Engineer: The starting design is a nanobody against a DUF1653 domain-containing protein from Candidatus Woesebacteria.

Target: MDHSTKKLDQQIAQAIQKVDIGGVYYHYKNSEKFYVVESVGFLEATEEVCVVYRALYDKGIVWVRTLENFIEKIGDTSRFVKVS

Nanobody: EVQLVESGGGLVQAGGFLRLSCELRGSIFSNGIDAWFRQAPGKEREFVAGMRGGTTFSEFVKGRFTISRDNAKSTVYLQMSSLKPEDTAIYFCARRDLRRGGFLVTGEWYWGRGTQVTVSS

Co-folded model of the target and the binder:
Amino acid sequence: MDHSTKKLDQQIAQAIQKVDIGGVYYHYKNSEKFYVVESVGFLEATEEVCVVYRALYDKGIVWVRTLENFIEKIGDTSRFVKVS
Amino acid sequence: EVQLVESGGGLVQAGGFLRLSCELRGSIFSNGIDAWFRQAPGKEREFVAGMRGGTTFSEFVKGRFTISRDNAKSTVYLQMSSLKPEDTAIYFCARRDLRRGGFLVTGEWYWGRGTQVTVSS
């Protein structure tokens, strides 16, 4: 059994405690534009955990950010604020 | 097969109100997003309001439009008040079922045919 697979599964389990897969969020700079988080994964080169999310507006573009950047606190708020 | 059937559109004076209905027919997962979108002539379809797990969220029309759901009737509503001419559009009911496969959300948007709302000045 590959031990690195277990380590990656544990990192994902920790990540989903911080971000809700299926959750709806807005960016703190524009509370009228919503996104749904579709998955978390790894940037292969760095093994950084990333959040994959999709806009509910316009053409529904898929965006990617590192987990750390997605959940970052900006003053009294978070960069992305969960609404559901 | 999932079908979404809108009703309740029509002509209304500015300042008036309408309630749009969307009957969901077919097999639907419990987890998902119920939503209303609209499209005015020459514009892209835009998100109006949505609902997930009893929690509602809306763009542009916050405070004037309220989304709700009656689970017994499998019907989603958009209560529209303080209507303005810029609200004139075809209104579409939409549903996205959020199935999880491991740490991935999967699902499709299902769309209704739309119902016309025209707000006269």

How does it sit?

Analyst: All structures and binding changes here are computed, not measured. Numbering each chain sequentially, the binder's Ile33, Phe47 and Phe57 cover a hydrophobic patch formed by target Val24, Phe34, Val36 and Leu56. Binder Arg52 and Arg100 form salt bridges with target Asp20, while CDR3 reaches target Ile12, Ile21 and Glu38.

Engineer: Take E59Y+R100H+V105Y. Glu59 lies against target Glu32, Lys33 and Phe34, Arg100 pairs with Asp20, and Val105 touches Ile21 and Glu38.

Analyst: Predicted affinity decreases, and no reliable pose emerges. Losing the salt bridge or crowding position 105 could be responsible.

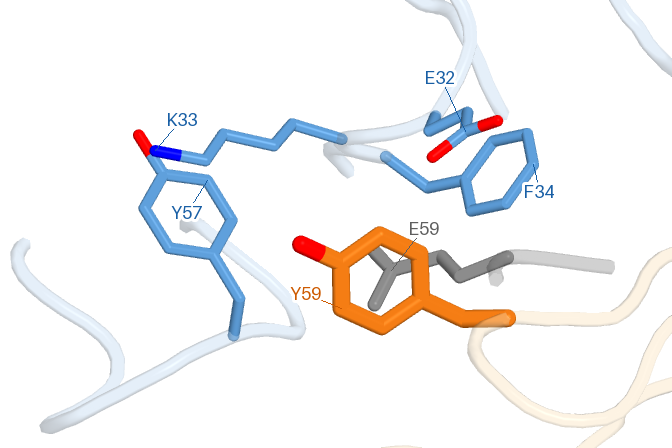
E59Y beside target Glu32, Lys33 and Phe34, with the old side chain gray, the new one orange and target residues blue. Each close-up shows one of several predicted models, with close polar atoms joined by dashes; the text follows the consensus of the predictions, so the two can differ.

Engineer: What about F57Y+R96L+R99V+F103V? Phe57 contacts target Val24, Phe34 and Val83, Arg96 pairs with Glu38 near Arg54, and Phe103 meets Ile12 and Val40. Arg99 has no steady partner.

Analyst: The predicted effect is strongly negative, without a dependable pose. Altering two phenylalanines may disrupt hydrophobic packing.

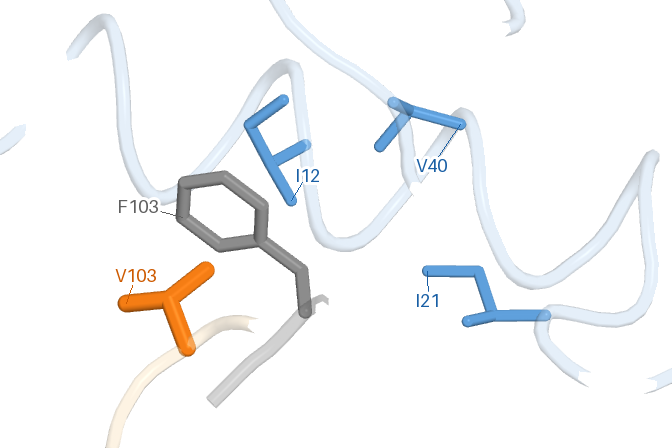
F103V overlaid on the earlier pose, near target Ile12, Ile21 and Val40.

Engineer: And R52K+R96L+G107T? Arg52 engages target Asp20, Gly22 and Ser84, Arg96 sits by Glu38 and Arg54, and Gly107 makes no lasting contact.

Analyst: Predicted affinity increases, making this the incumbent. In a shifted pose, Lys52 keeps the hydrogen bond to target Gly22's backbone but loses the salt bridge. Leu96 meets target Val36, and Thr107 bonds to Glu38's backbone. That bond and relief of repulsion from target Arg54 may both help.

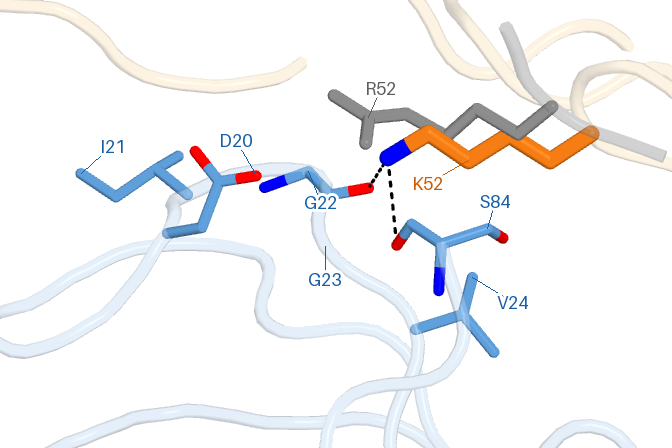
R52K near target Asp20, Gly22, Val24 and Ser84.

Engineer: From there, T55V+F57L+L98I? Thr55 grazes target Ser84, Phe57 covers Val24 and Phe34, and Leu98 rests on Gly22.

Analyst: Predicted affinity is essentially unchanged, so the incumbent stays. Leu57 retains target Val24, Ile98 retains Gly22, and Val55 has no steady contact. A smaller hydrophobe seems tolerable at 57.

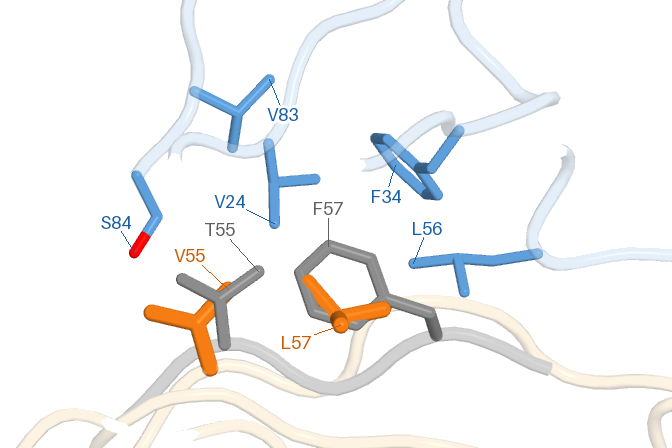
F57L+T55V with target Val24, Phe34 and Ser84.

Engineer: How about F57R+L98V+T106I? Phe57 and Leu98 have those same partners, and Thr106 has no regular one.

Analyst: Predicted affinity decreases sharply. Neither Arg57 nor Ile106 holds the target, and Val98 only brushes its Ile21 and Gly22. Binder Phe60 takes over the hydrophobic patch, which probably suits a charged arginine poorly.

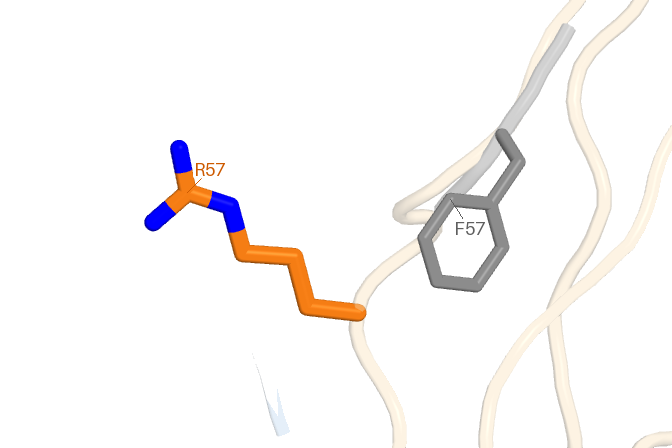
F57R, with the old binder overlaid on the new pose and no target residue close enough to draw.

Engineer: Consider K52Y+T55D+L98V+V105F. Lys52 and Leu98 contact target Gly22, Thr55 skims Ser84, and Val105 touches Ile21.

Analyst: A large negative effect is predicted, and the pose is uncertain. The aromatic rings may be too bulky, or Asp55 may be repelled near the target's C-terminus.

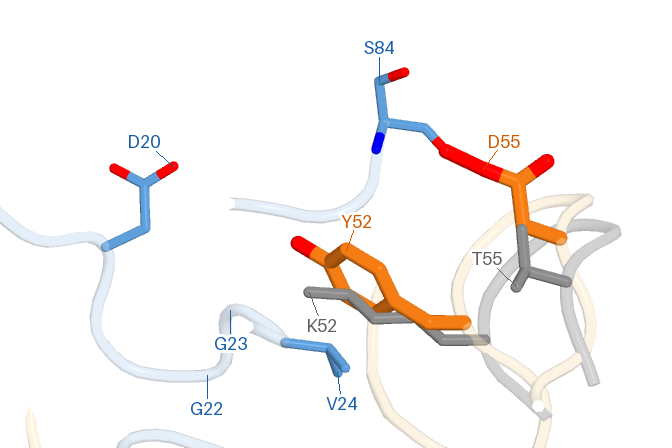
K52Y+T55D near target Asp20, Gly22 and Ser84.

Engineer: What of I33L+K52R+G101F? Ile33 sits on target Val24 and Val36, Lys52 bonds to Gly22, and Gly101 has no stable contact.

Analyst: The predicted effect is neutral, leaving the incumbent in place. The pose shifts, Leu33 keeps both valines, and Arg52 pairs with target Asp20, while Phe101 finds no partner. Binder Phe47 loses its contacts with target Tyr57 and Asp58, perhaps offsetting the salt bridge.

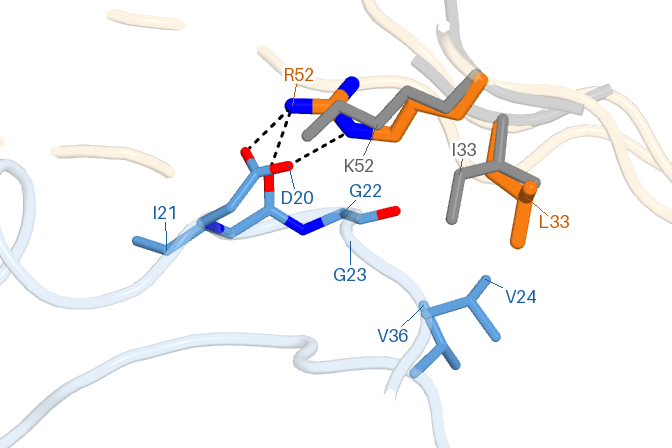
K52R+I33L near target Asp20, Val24 and Val36, with the old binder overlaid on the new pose.

Engineer: And I33L+L96D+T107R? Ile33 and Leu96 share target Val36, and Thr107 holds Glu38's backbone.

Analyst: Predicted affinity decreases steeply, with no trustworthy pose. Since Leu33 was tolerated before, I suspect the new charges, particularly an aspartate against a valine.

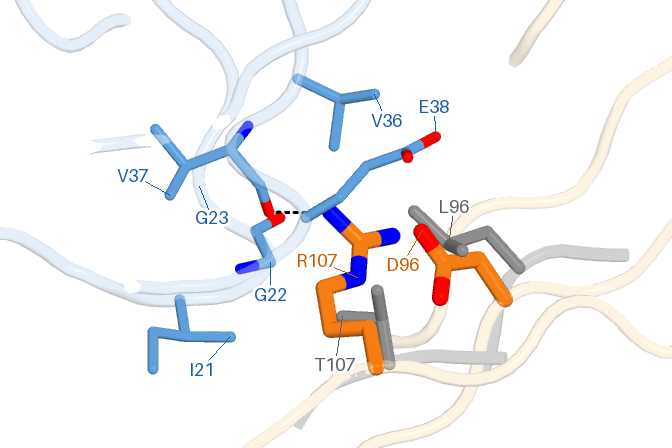
T107R+L96D near target Val36 and Glu38.

Engineer: Take K52R+F57Y+R99V+L104F. Lys52 bonds to target Gly22, Phe57 covers Val24 and Phe34, Leu104 grazes Ile12, and Arg99 lacks a partner.

Analyst: The predicted effect is very negative, and the pose unresolved. F57Y and R99V also appeared together in an earlier large loss, so either could be the cause.

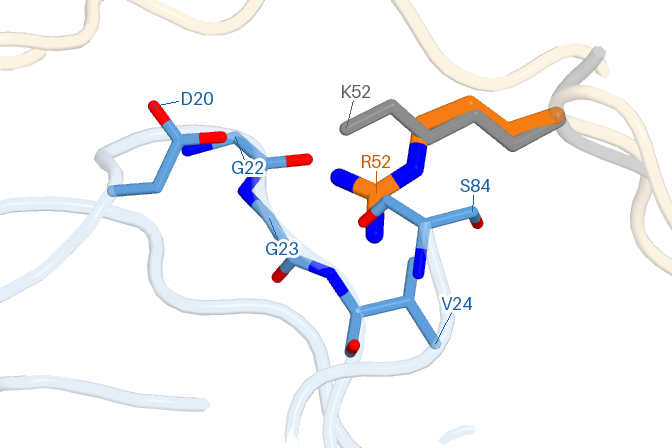
K52R overlaid on the earlier pose, near target Asp20, Gly22 and Ser84.

Engineer: What does T55I+F57H+L96H+L104F do? Thr55 and Leu104 lightly touch target Ser84 and Ile12, while Phe57 and Leu96 lie on the hydrophobic patch.

Analyst: Predicted affinity decreases greatly, and no convincing pose appears. Two polar histidines probably match that patch badly.

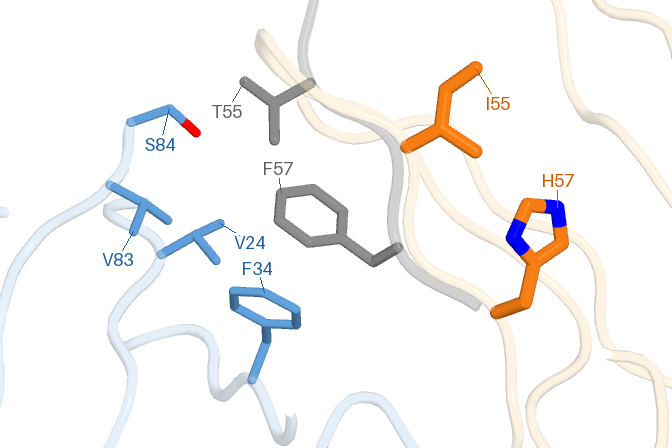
F57H+T55I overlaid on the earlier pose, near target Val24, Phe34 and Ser84.

Engineer: How about F57Y+L98V+G101Y+L104F? Phe57 meets target Val24 and Phe34, Leu98 meets Gly22, Leu104 skims Ile12, and Gly101 is free.

Analyst: The predicted effect is heavily negative. The pose moves, Tyr57 only grazes target Phe34, and binder Ile33 leaves Val36. Val98 reaches target Ile21, but Tyr101 and Phe104 hold nothing. Tyrosine's hydroxyl may be unwelcome at 57, even without R99V.

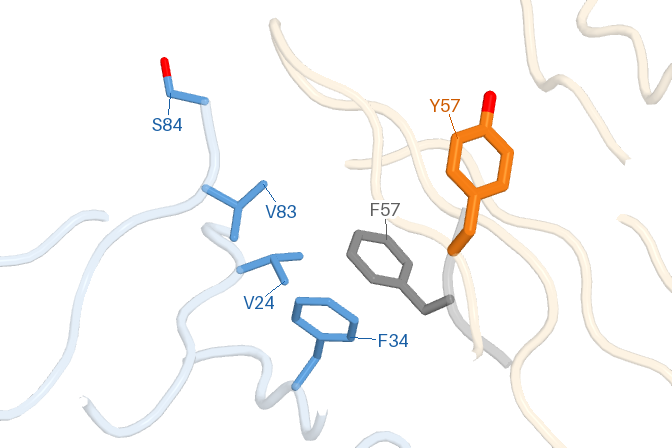
F57Y with target Val24, Phe34 and Val83.

Engineer: And T55L+V105M+T106Y+T107H? Thr55 brushes target Ser84, Val105 touches Ile21, Thr107 bonds to Glu38, and Thr106 is unengaged.

Analyst: Predicted affinity decreases substantially. Yet Leu55 reaches target Val83, Met105 and His107 touch Ile21, His107 bonds to Glu38 through its backbone, and Tyr106 skims Glu38 and Ser39. These contacts don't explain the loss.

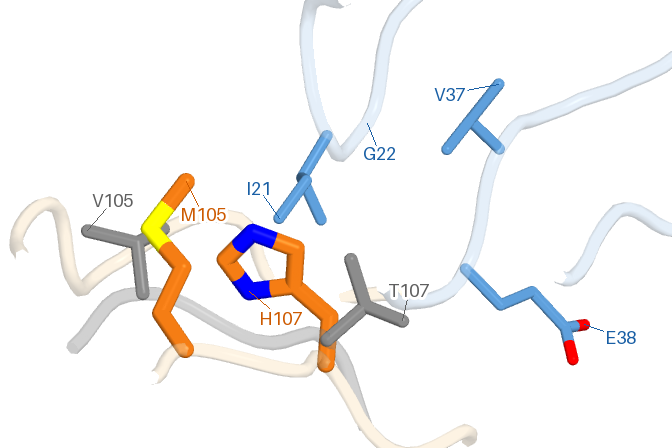
T107H+V105M near target Ile21 and Glu38.

Engineer: Consider F57A+L96M+V105A+T107K. The old residues contact target Val24 and Phe34, Val36, Ile21, and Glu38, respectively.

Analyst: The predicted effect is strongly negative, with no settled pose. The alanines probably remove too much packing, though four contact positions change at once.

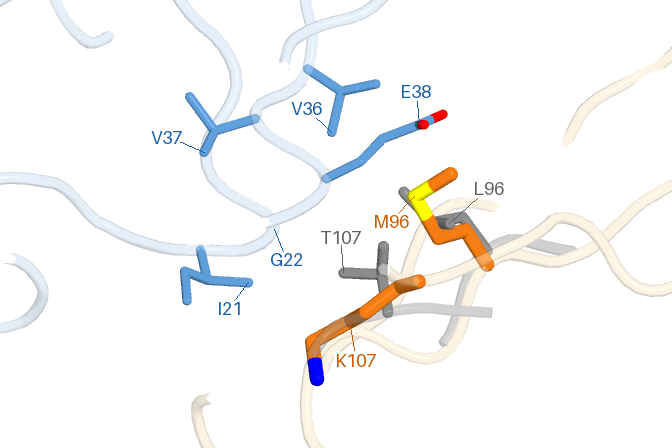
T107K+L96M overlaid on the earlier pose, near target Val36 and Glu38.

Engineer: What about I33L+T56V+G101R? Ile33 rests on target Val24 and Val36, and neither Thr56 nor Gly101 has a steady contact.

Analyst: Here predicted affinity increases, and this becomes the incumbent. The pose shifts, Leu33 keeps both valines, Val56 joins target Val24 and Phe34, and binder Lys52 pairs with Asp20. Arg101 stays unengaged. Replacing threonine's hydroxyl with a methyl plausibly suits the patch, though that mutation isn't isolated.

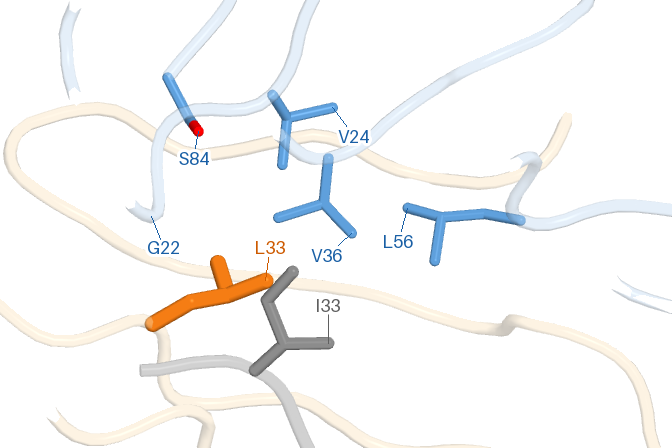
I33L with target Val24, Val36 and Leu56.

Engineer: On that design, K52N+G54L+T107I? Lys52 pairs with target Asp20, Gly54 grazes Ser84, and Thr107 bonds to Glu38's backbone.

Analyst: Predicted affinity decreases markedly. Asn52 bonds to target Gly22 and Ser84, and Leu54 to Ser84, but the salt bridge disappears. Ile107 touches target Glu38 without a hydrogen bond. Those two lost polar contacts likely matter.

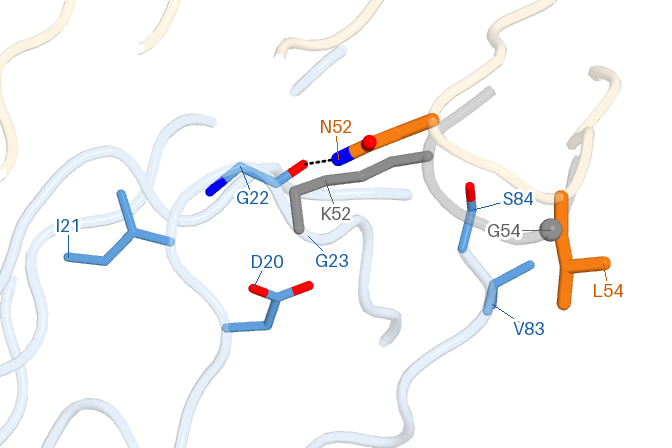
K52N+G54L near target Asp20, Gly22 and Ser84.

Engineer: And F29S+L98V+F103L+L104F? Leu98 touches target Ile21, and Phe103 lies on Asp9 and Ile12. Phe29 and Leu104 have no steady partners.

Analyst: The predicted effect is positive, giving a new incumbent. Val98 keeps target Ile21, Leu103 meets Asp9 and Ala13, and binder Arg100 gains Ile16. Ser29 and Phe104 remain unengaged. CDR3 may fit the target's helix better. L98V and L104F both appeared in large losses, so the surrounding mutations seem to matter.

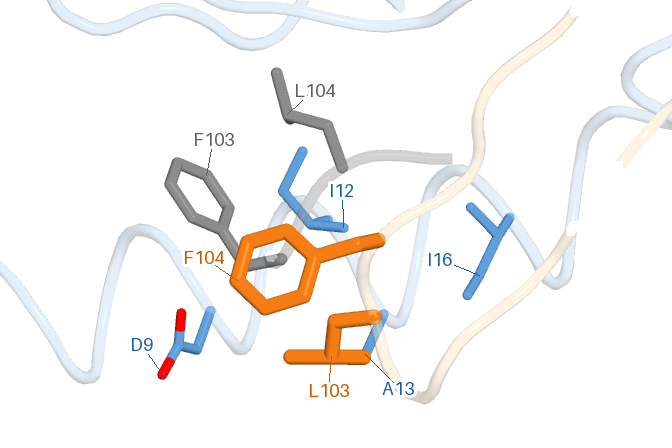
F103L+L104F near target Asp9, Ile12, Ala13 and Ile16, with the old binder overlaid on the new pose.

Engineer: What of K52R+G54F+V105P? Lys52 pairs with target Asp20, Gly54 skims Ser84, and Val105 contacts Ile21.

Analyst: Predicted affinity decreases sharply. Arg52 keeps the salt bridge, Phe54 meets target Ser84, and Pro105 touches Ile16 and Ile21, while binder Arg100 loses Ile16. The contacts explain little, but replacing glycine or adding proline could strain the loops.

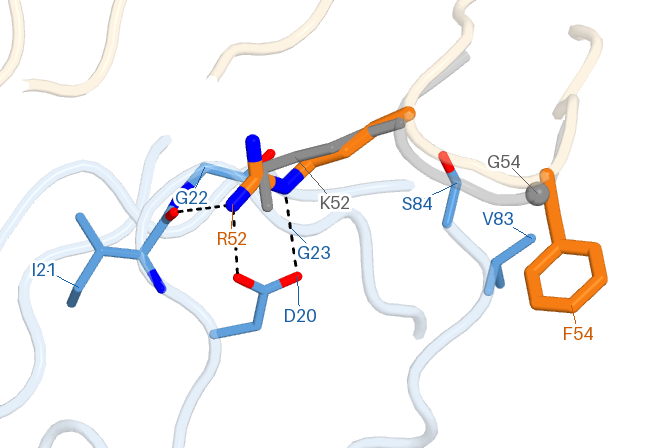
K52R+G54F near target Asp20, Gly22 and Ser84.

Engineer: Which design is best overall?

Analyst: The incumbent, carrying F29S+I33L+R52K+T56V+R96L+L98V+G101R+F103L+L104F+G107T. Its predicted affinity is far above the start's, and its modelled interface is confident.

Final design: EVQLVESGGGLVQAGGFLRLSCELRGSISSNGLDAWFRQAPGKEREFVAGMKGGTVFSEFVKGRFTISRDNAKSTVYLQMSSLKPEDTAIYFCARLDVRRRGLFVTTEWYWGRGTQVTVSS

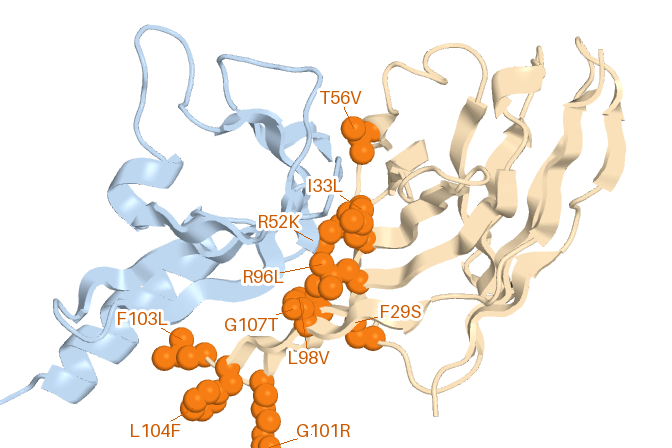
The whole final complex, target pale blue and binder pale orange, with side chains that differ from the start as orange spheres.

Engineer: So what does this target want?

Analyst: The predictions favor hydrophobic binder residues, Leu33, Phe37, Phe47 and Val56, over target Val24, Phe34, Val36 and Leu56. They favor a positive charge at 52 for target Asp20, valines at 98 and 105 against Ile21, and Leu103 and Arg100 along the helix. Binder Thr107 and Trp109 supply hydrogen bonds to target Glu38.

They disfavor polar or tiny side chains at binder position 57, aspartate or histidine at 96, bulk at 54, and replacing Val105 or Thr107. Every design combines mutations, so these preferences remain inferences.